# A helical minibinder on the sheet of a phage tail protein

The target is a phage tail terminator-like protein from Acinetobacter: MVASMAMTLEEARQVITSRLTTFTGITQDRVQYPNSPNFTVPTTGLWCRVTINYGPSFIAGLGNGLCYRDVGQIAIQCFGRKNTGEKALTQLADYWRAHLRELAVSHLEIPLVHAPRRSEDNDFVQYLVLADFRVN

The starting design is a 64-residue minibinder: DKRREIIIKQFIQMVKWYINQIEEALDERKKKKKKGKSSLAFFDIELLLYEFELYYKFFIEELQ

The two are predicted to dock like this:
Amino acid sequence: MVASMAMTLEEARQVITSRLTTFTGITQDRVQYPNSPNFTVPTTGLWCRVTINYGPSFIAGLGNGLCYRDVGQIAIQCFGRKNTGEKALTQLADYWRAHLRELAVSHLEIPLVHAPRRSEDNDFVQYLVLADFRVN
Amino acid sequence: DKRREIIIKQFIQMVKWYINQIEEALDERKKKKKKGKSSLAFFDIELLLYEFELYYKFFIEELQ
Repeated sequence: MVASMAMTLEEARQVITSRLTTFTGITQDRVQYPNSPNFTVPTTGLWCRVTINYGPSFIAGLGNGLCYRDVGQIAIQCFGRKNTGEKALTQLADYWRAHLRELAVSHLEIPLVHAPRRSEDNDFVQYLVLADFRVN
Repeated sequence: DKRREIIIKQFIQMVKWYINQIEEALDERKKKKKKGKSSLAFFDIELLLYEFELYYKFFIEELQ
């Protein structure tokens, strides 16, 4: 009884990841993908962390409930170390935002890519780029 | 109606899940701070809050 999903979790992961890996704004060995076995946080320079949240599977009772939602969120955290400047980091966030706007394919919509948001803690400054997605 | 009650129960379970995730991230941050180490837990918490905001909006739409 899986007729409620147009695209499986693994299919969505593959579609999203394959498009993210075409990003050229930073070398891909500086981009940490979910559950990556070989990533080490760089000691200098910018790096990114990718999180893909496939939303409806989180909701308790999804397999037993009346409501299922094929929505999710792609998060690109763009990191730089404190006191190393803002320009390259804001440019990286802008490049990711543009790339995510063009990610949509026939069964995966991107209705909104949010403006980048800055935060900082400890040794890092972060610009967060969020994209809402829907699977049809 | 019963559909609305089910949706509300699902929302409550989602809130509980996010509270637990945030508590775990706060604990991890506290442990690393005691050791004089940096952690990314603050950013994890921030991301969890944005994720929650997205799903809250969808749940509100379903209740209408």

The site is a sheet of strands bordered by loops. The target's W47, F79 and F124 lie at one end, T51, N53 and Q73 toward the middle, and a loop bearing P56 and F58 at the other end. The binder lays its second helix across this surface, with a loop linking it to the first.

All structures and binding outcomes here are computed predictions, and none comes from an assay. Each mutant is made from the best design so far, called the template, and replaces it only by improving on it.

## The middle of the sheet

What happens when binder L54, which rests against the target's Q73, becomes aromatic through L54->F? The mutant is a better predicted binder and becomes the template. F54 keeps Q73 and also reaches the target's G72 and D132, so the broad ring probably covers this patch more fully than leucine.

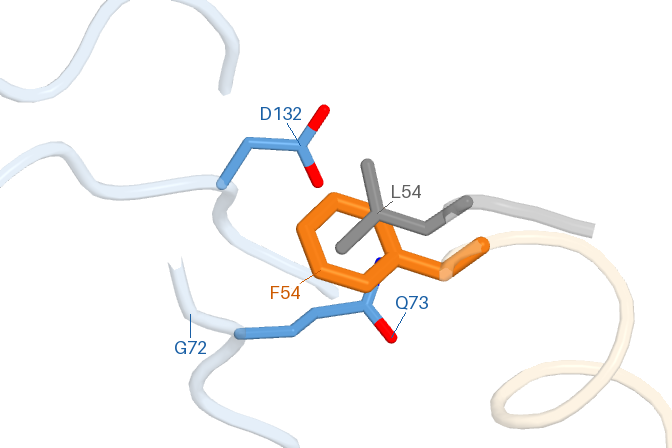
L54->F, with the old side chain gray, the new one orange and target residues G72, Q73 and D132 blue. The close-ups each come from a single predicted structure, whose polar contacts are dashed; a bond that most other predictions lack is treated as absent in the text.

## The rim of the interface

Binder I6 only grazes the target's L62 and N64, so what does a charge do there, in I6->E? Predicted binding stays about the same. E6 just brushes the target's G61, suggesting that neither side chain contributes much.

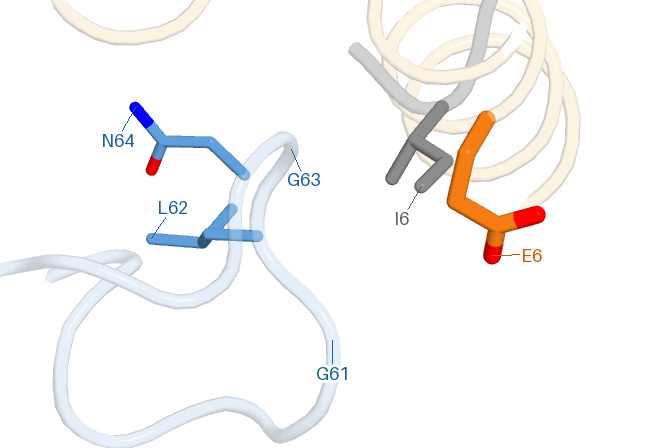
I6->E near target residues G61, L62, G63 and N64.

How about S38->P with F59->Y, where binder S38 hydrogen-bonds to the target's D123 and binder F59 leans on the target's F58 and I59? This is neither a better nor a poorer predicted binder. P38 skims the target's F124 and Y59 settles on its P56, perhaps an even trade.

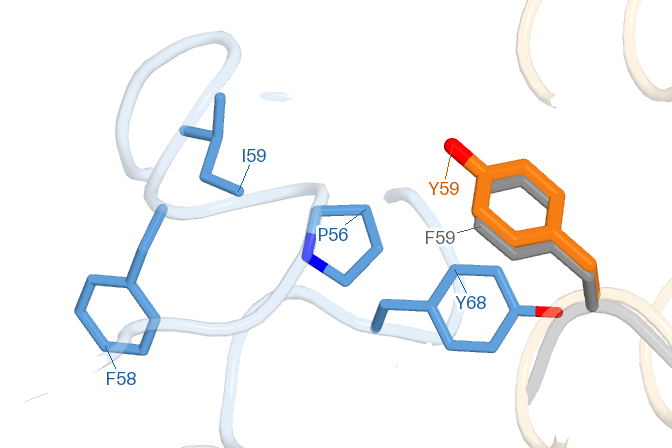
F59->Y beside target residues P56, F58, I59 and Y68.

Binder R29 forms a salt bridge with the target's D121, so how does R29->Y fare? It is a comparable predicted binder. Y29 finds no lasting partner, binder F42 gains the target's E120, and binder F43 loses its S119. The bridge may be worth little, as is common for charges exposed to water.

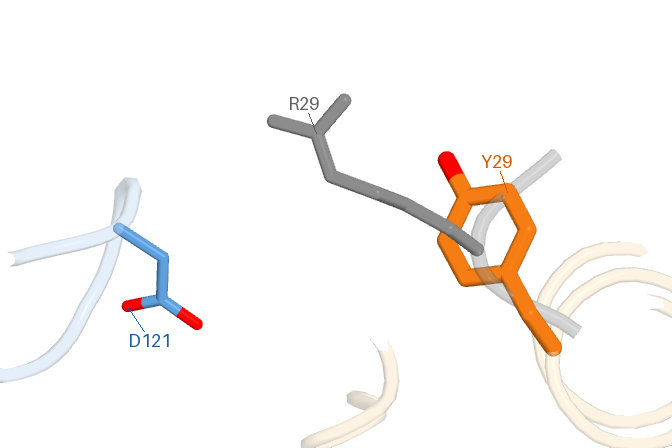
R29->Y with the target's D121.

What follows from Q10->I and F58->L, when binder Q10 lies against the target's I59 and L62, and binder F58 against its V71? The prediction hardly moves. I10 meets the target's F58 and L62, while L58 scarcely reaches V71. Among other shifts, binder M14 and W17 gain the target's I59 and P56, and the R29 salt bridge goes, so gains may offset losses.

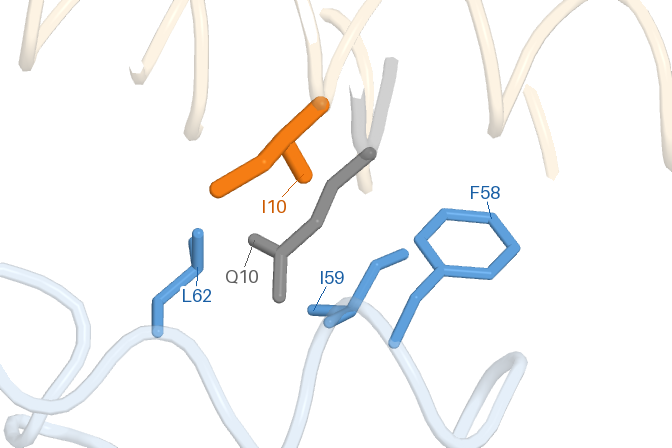
Q10->I beside target residues F58, I59 and L62.

## The second helix and the target's P56 loop

Binder E46 hydrogen-bonds to the target's S119 and Q126, binder L47 sits on its A75 and L128, and binder Q10 on its I59 and L62. What do Q10->S, E46->I and L47->Y do together? They give a poorer predicted binder. S10 and I46 make only glancing contact, although Y47 adds the target's T51 and L130 and a hydrogen bond to its N53. Losing the glutamate's hydrogen bonds is a plausible cause, but no replacement is isolated.

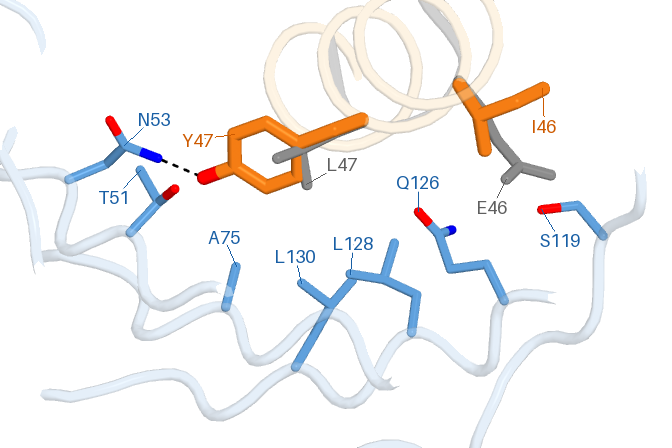
L47->Y and E46->I among target residues including N53, S119, Q126 and L128.

Binder Y55 touches the target's N53, G55 and P56 and hydrogen-bonds to the G55 backbone. What if Y55->K is paired with I6->E, at that lightly engaged rim position? Predicted binding is essentially unchanged. K55 keeps P56 and hydrogen-bonds to N53 in place of binder E51, while E6 grazes the target's L62. The tyrosine ring seems dispensable.

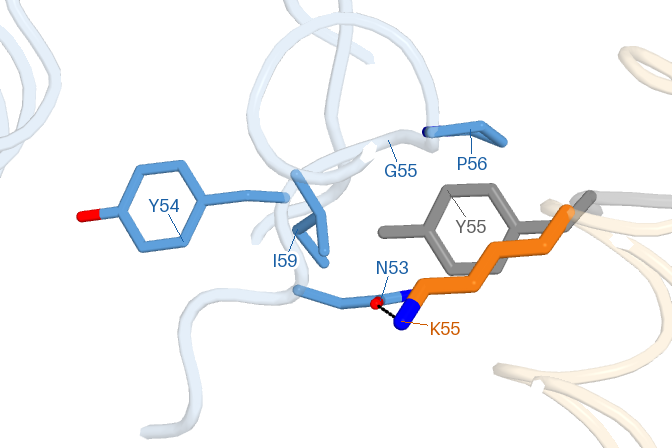
Y55->K with target residues N53, Y54, G55, P56 and I59.

What of R3->H and Q10->Y, given that binder R3 has no stable contact in this template and binder Q10 touches the target's I59 and L62? The result is a similar predicted binder. H3 picks up the target's L62, while Y10 merely brushes its P56, possibly swapping one peripheral contact for another.

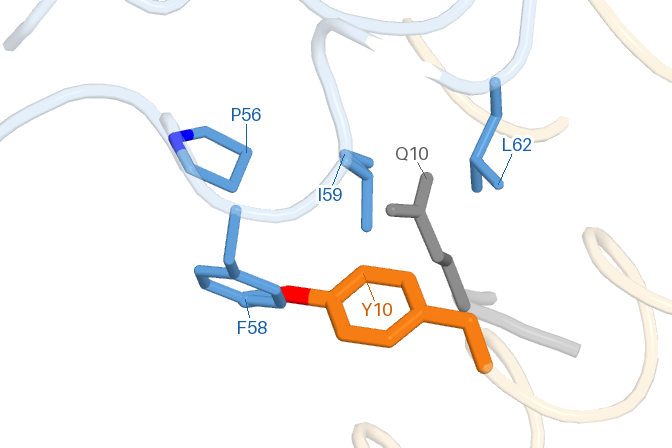
Q10->Y near target residues P56, F58, I59 and L62.

Binder Y50 covers the target's R117, L128 and L130, and binder Y55 lies along its N53, G55 and P56. What comes of shrinking both, with Y50->V and Y55->N? A better predicted binder results, and both replacements enter the template. V50 retains only L130, while N55 touches P56 and takes over the hydrogen bond to N53 from binder E51. Binder F58 and E62 now reach the target's F58, though binder L47 leaves its A75 and L128. Smaller side chains may let the helix settle differently, but the credit cannot be divided.

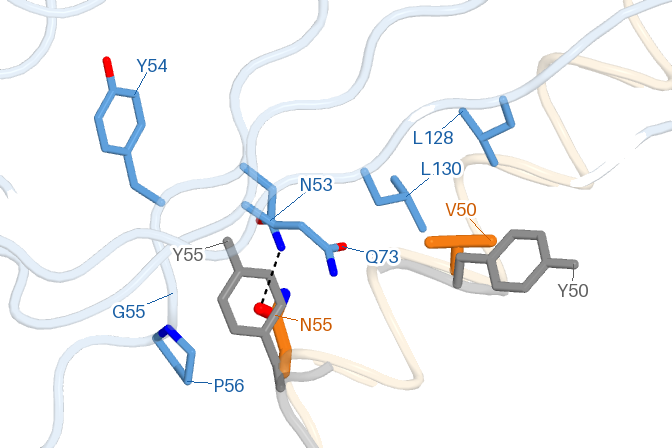
Y55->N and Y50->V with target residues including N53, P56, L128 and L130.

## The two ends of the site

Binder L40 nestles against the target's W47 and F124, binder E46 bonds to its S119 and Q126, and binder E62 touches its F58. How does the design respond to L40->A, E46->V and E62->R? It is a far poorer predicted binder. A40 touches the target's W47 and F79, but V46 hardly reaches Q126 and R62 has no steady partner. Reduced hydrophobic burial and lost hydrogen bonds could both contribute.

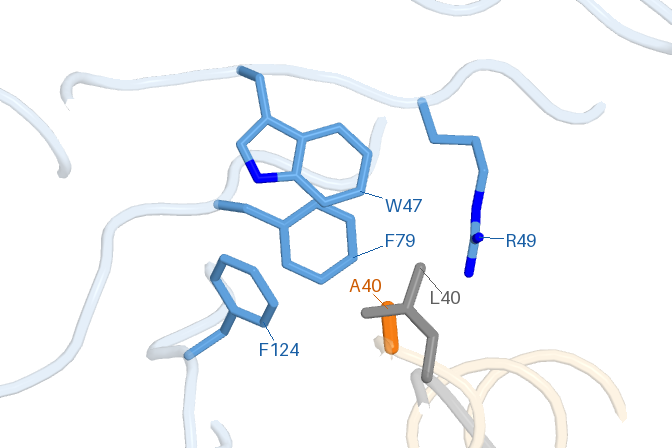
L40->A among target residues W47, R49, F79 and F124.

With binder R3 now grazing the target's I59 and binder E62 on its F58, what do R3->W and E62->Y bring? As a predicted binder, the mutant is level with the template. W3 gains the target's L62, Y62 only skims its A60, and binder F58 loses the target's F58. The larger rings apparently relocate contact without net benefit.

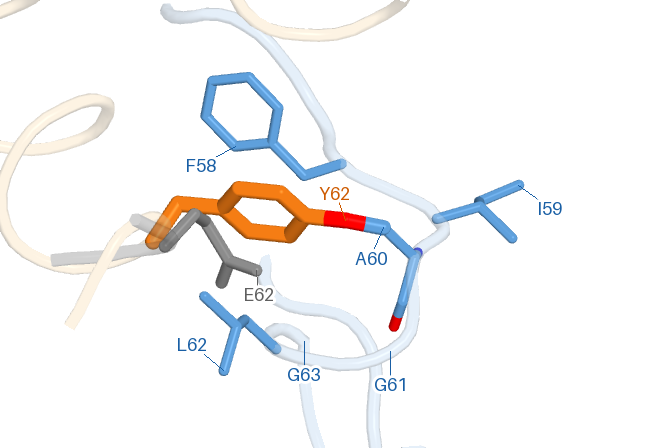
E62->Y beside the target's loop from F58 to G63.

Binder S38 now just brushes the target's D123, binder F42 lies on its E120 and D121, and binder F59 on its P56 and F58. What about combining S38->P, F42->K and F59->Y? This mutant is a better predicted binder, and all three replacements carry forward. P38 rests on D123, K42 hydrogen-bonds to the E120 backbone, and Y59 keeps the same partners. Binder I7, L40 and L47 gain contacts, while binder E46 loses its bond to the target's Q126. Lysine plausibly suits this acidic stretch. The other two replacements were neutral earlier, but on a different template, so K42 cannot take sole credit.

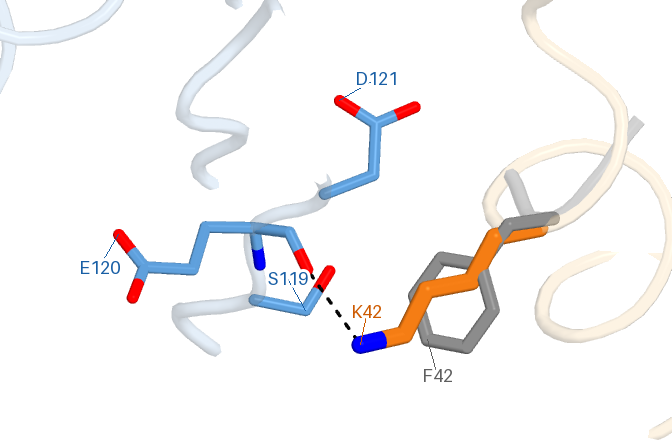
F42->K with target residues S119, E120 and D121.

What is the effect of I6->F and L40->A, now that binder I6 touches the target's I59 and binder L40 its W47, F79 and F124? The pair makes a poorer predicted binder. F6 has no lasting contact, A40 leaves the aromatic cluster, and binder P38 and L47 lose the target's D123 and A75. Both mutants containing A40 suffer, which suggests that leucine anchors this end, though neither tests it alone.

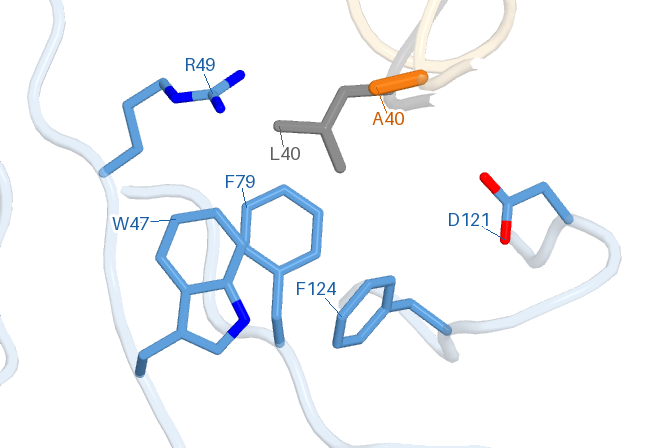
L40->A with target residues W47, R49, F79, D121 and F124.

## Around the target's N53

Binder K42 bonds to the target's E120 backbone, while binder E51 touches its N53 and binder N55 hydrogen-bonds to that same residue. Where do K42->F, E51->Q and N55->Y lead? They lead to a poorer predicted binder. Q51 and Y55 both bond to N53, and Y55 also bonds to the target's backbone from N53 to G55. However, F42 has no steady partner, and binder I7, F58 and E62 lose contacts with the target's P56 loop. A richer local network may come at the expense of the wider fit.

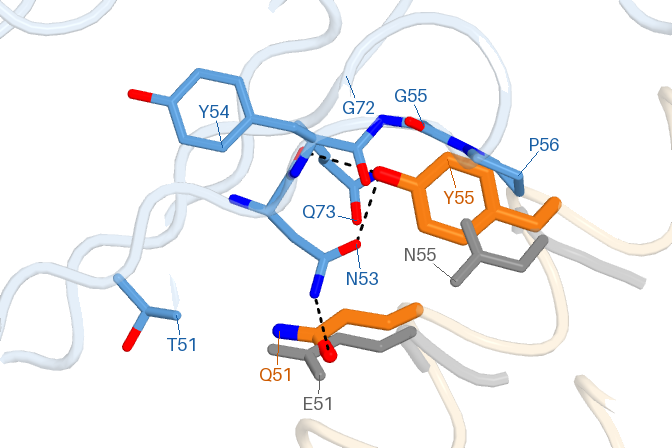
N55->Y and E51->Q with target residues including N53, Y54, G55 and P56.

## Outside the contact surface

Binder W17 has no stable contact with the target, so what does W17->D change? Predicted binding is much the same. D17 is equally unengaged, which probably explains the tolerance.

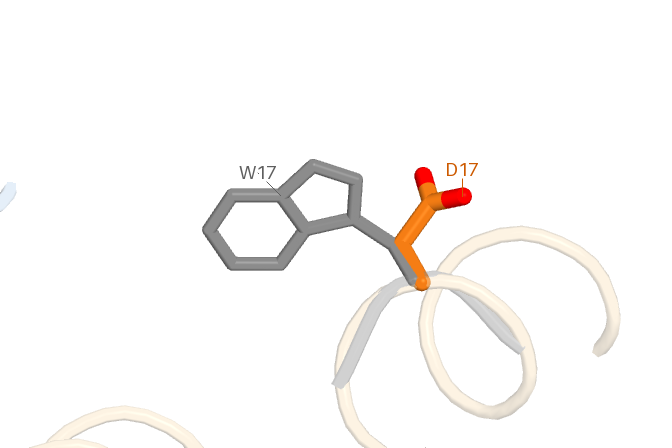
W17->D, with no target residue close enough to draw.

How does L49->K fare, at another binder position without a steady partner? It is an equivalent predicted binder. K49 also stays clear of the target, and the added packing of binder K42 against the target's E120 makes no evident difference.

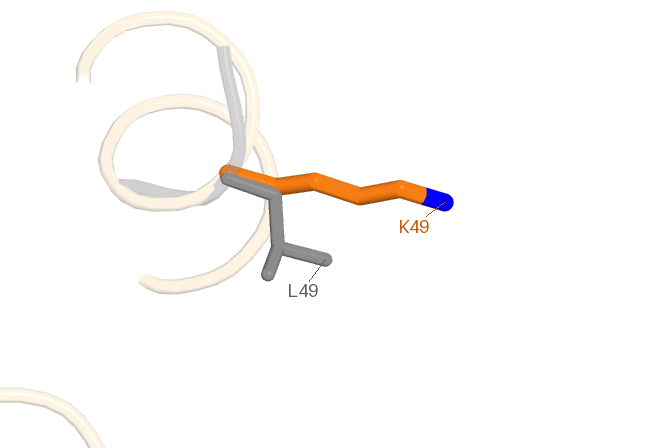
L49->K, with no target residue near enough to show.

## What this target wants

The best design carries S38->P, F42->K, Y50->V, L54->F, Y55->N and F59->Y. It is a far better predicted binder than the start, with a confidently modelled interface.

Its sequence is: DKRREIIIKQFIQMVKWYINQIEEALDERKKKKKKGKPSLAKFDIELLLVEFEFNYKFYIEELQ

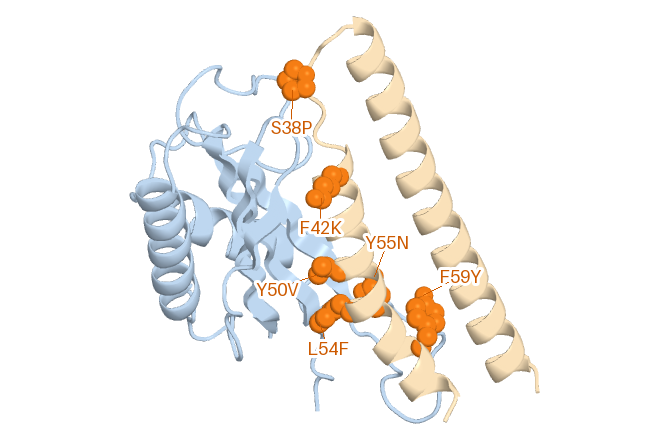
The whole complex, with the target pale blue, the binder pale orange and side chains that differ from the start as orange spheres.

The predictions favor a helix with hydrophobic anchors along the sheet. Binder L40 and F43 meet the target's aromatic cluster, L47 and V50 lie on the strands, and binder F58 and Y59 engage the target's P56 loop. Phenylalanine at binder position 54 is the only gain traced to a single replacement.

Between these anchors, the favored design has polar partners: binder K42 for the target's E120 backbone, D44 for its R49, E46 for its S119 and N55 for its N53. Binder F43 and D44 were never replaced, so their roles rest on contacts alone.

The predictions prefer compact residues at binder positions 50 and 55, taken together, over two tyrosines. They disfavor combinations that shrink L40, make E46 hydrophobic, or restore rings at 42 and 55 alongside Q51. Replacements confined to the first helix make little predicted difference.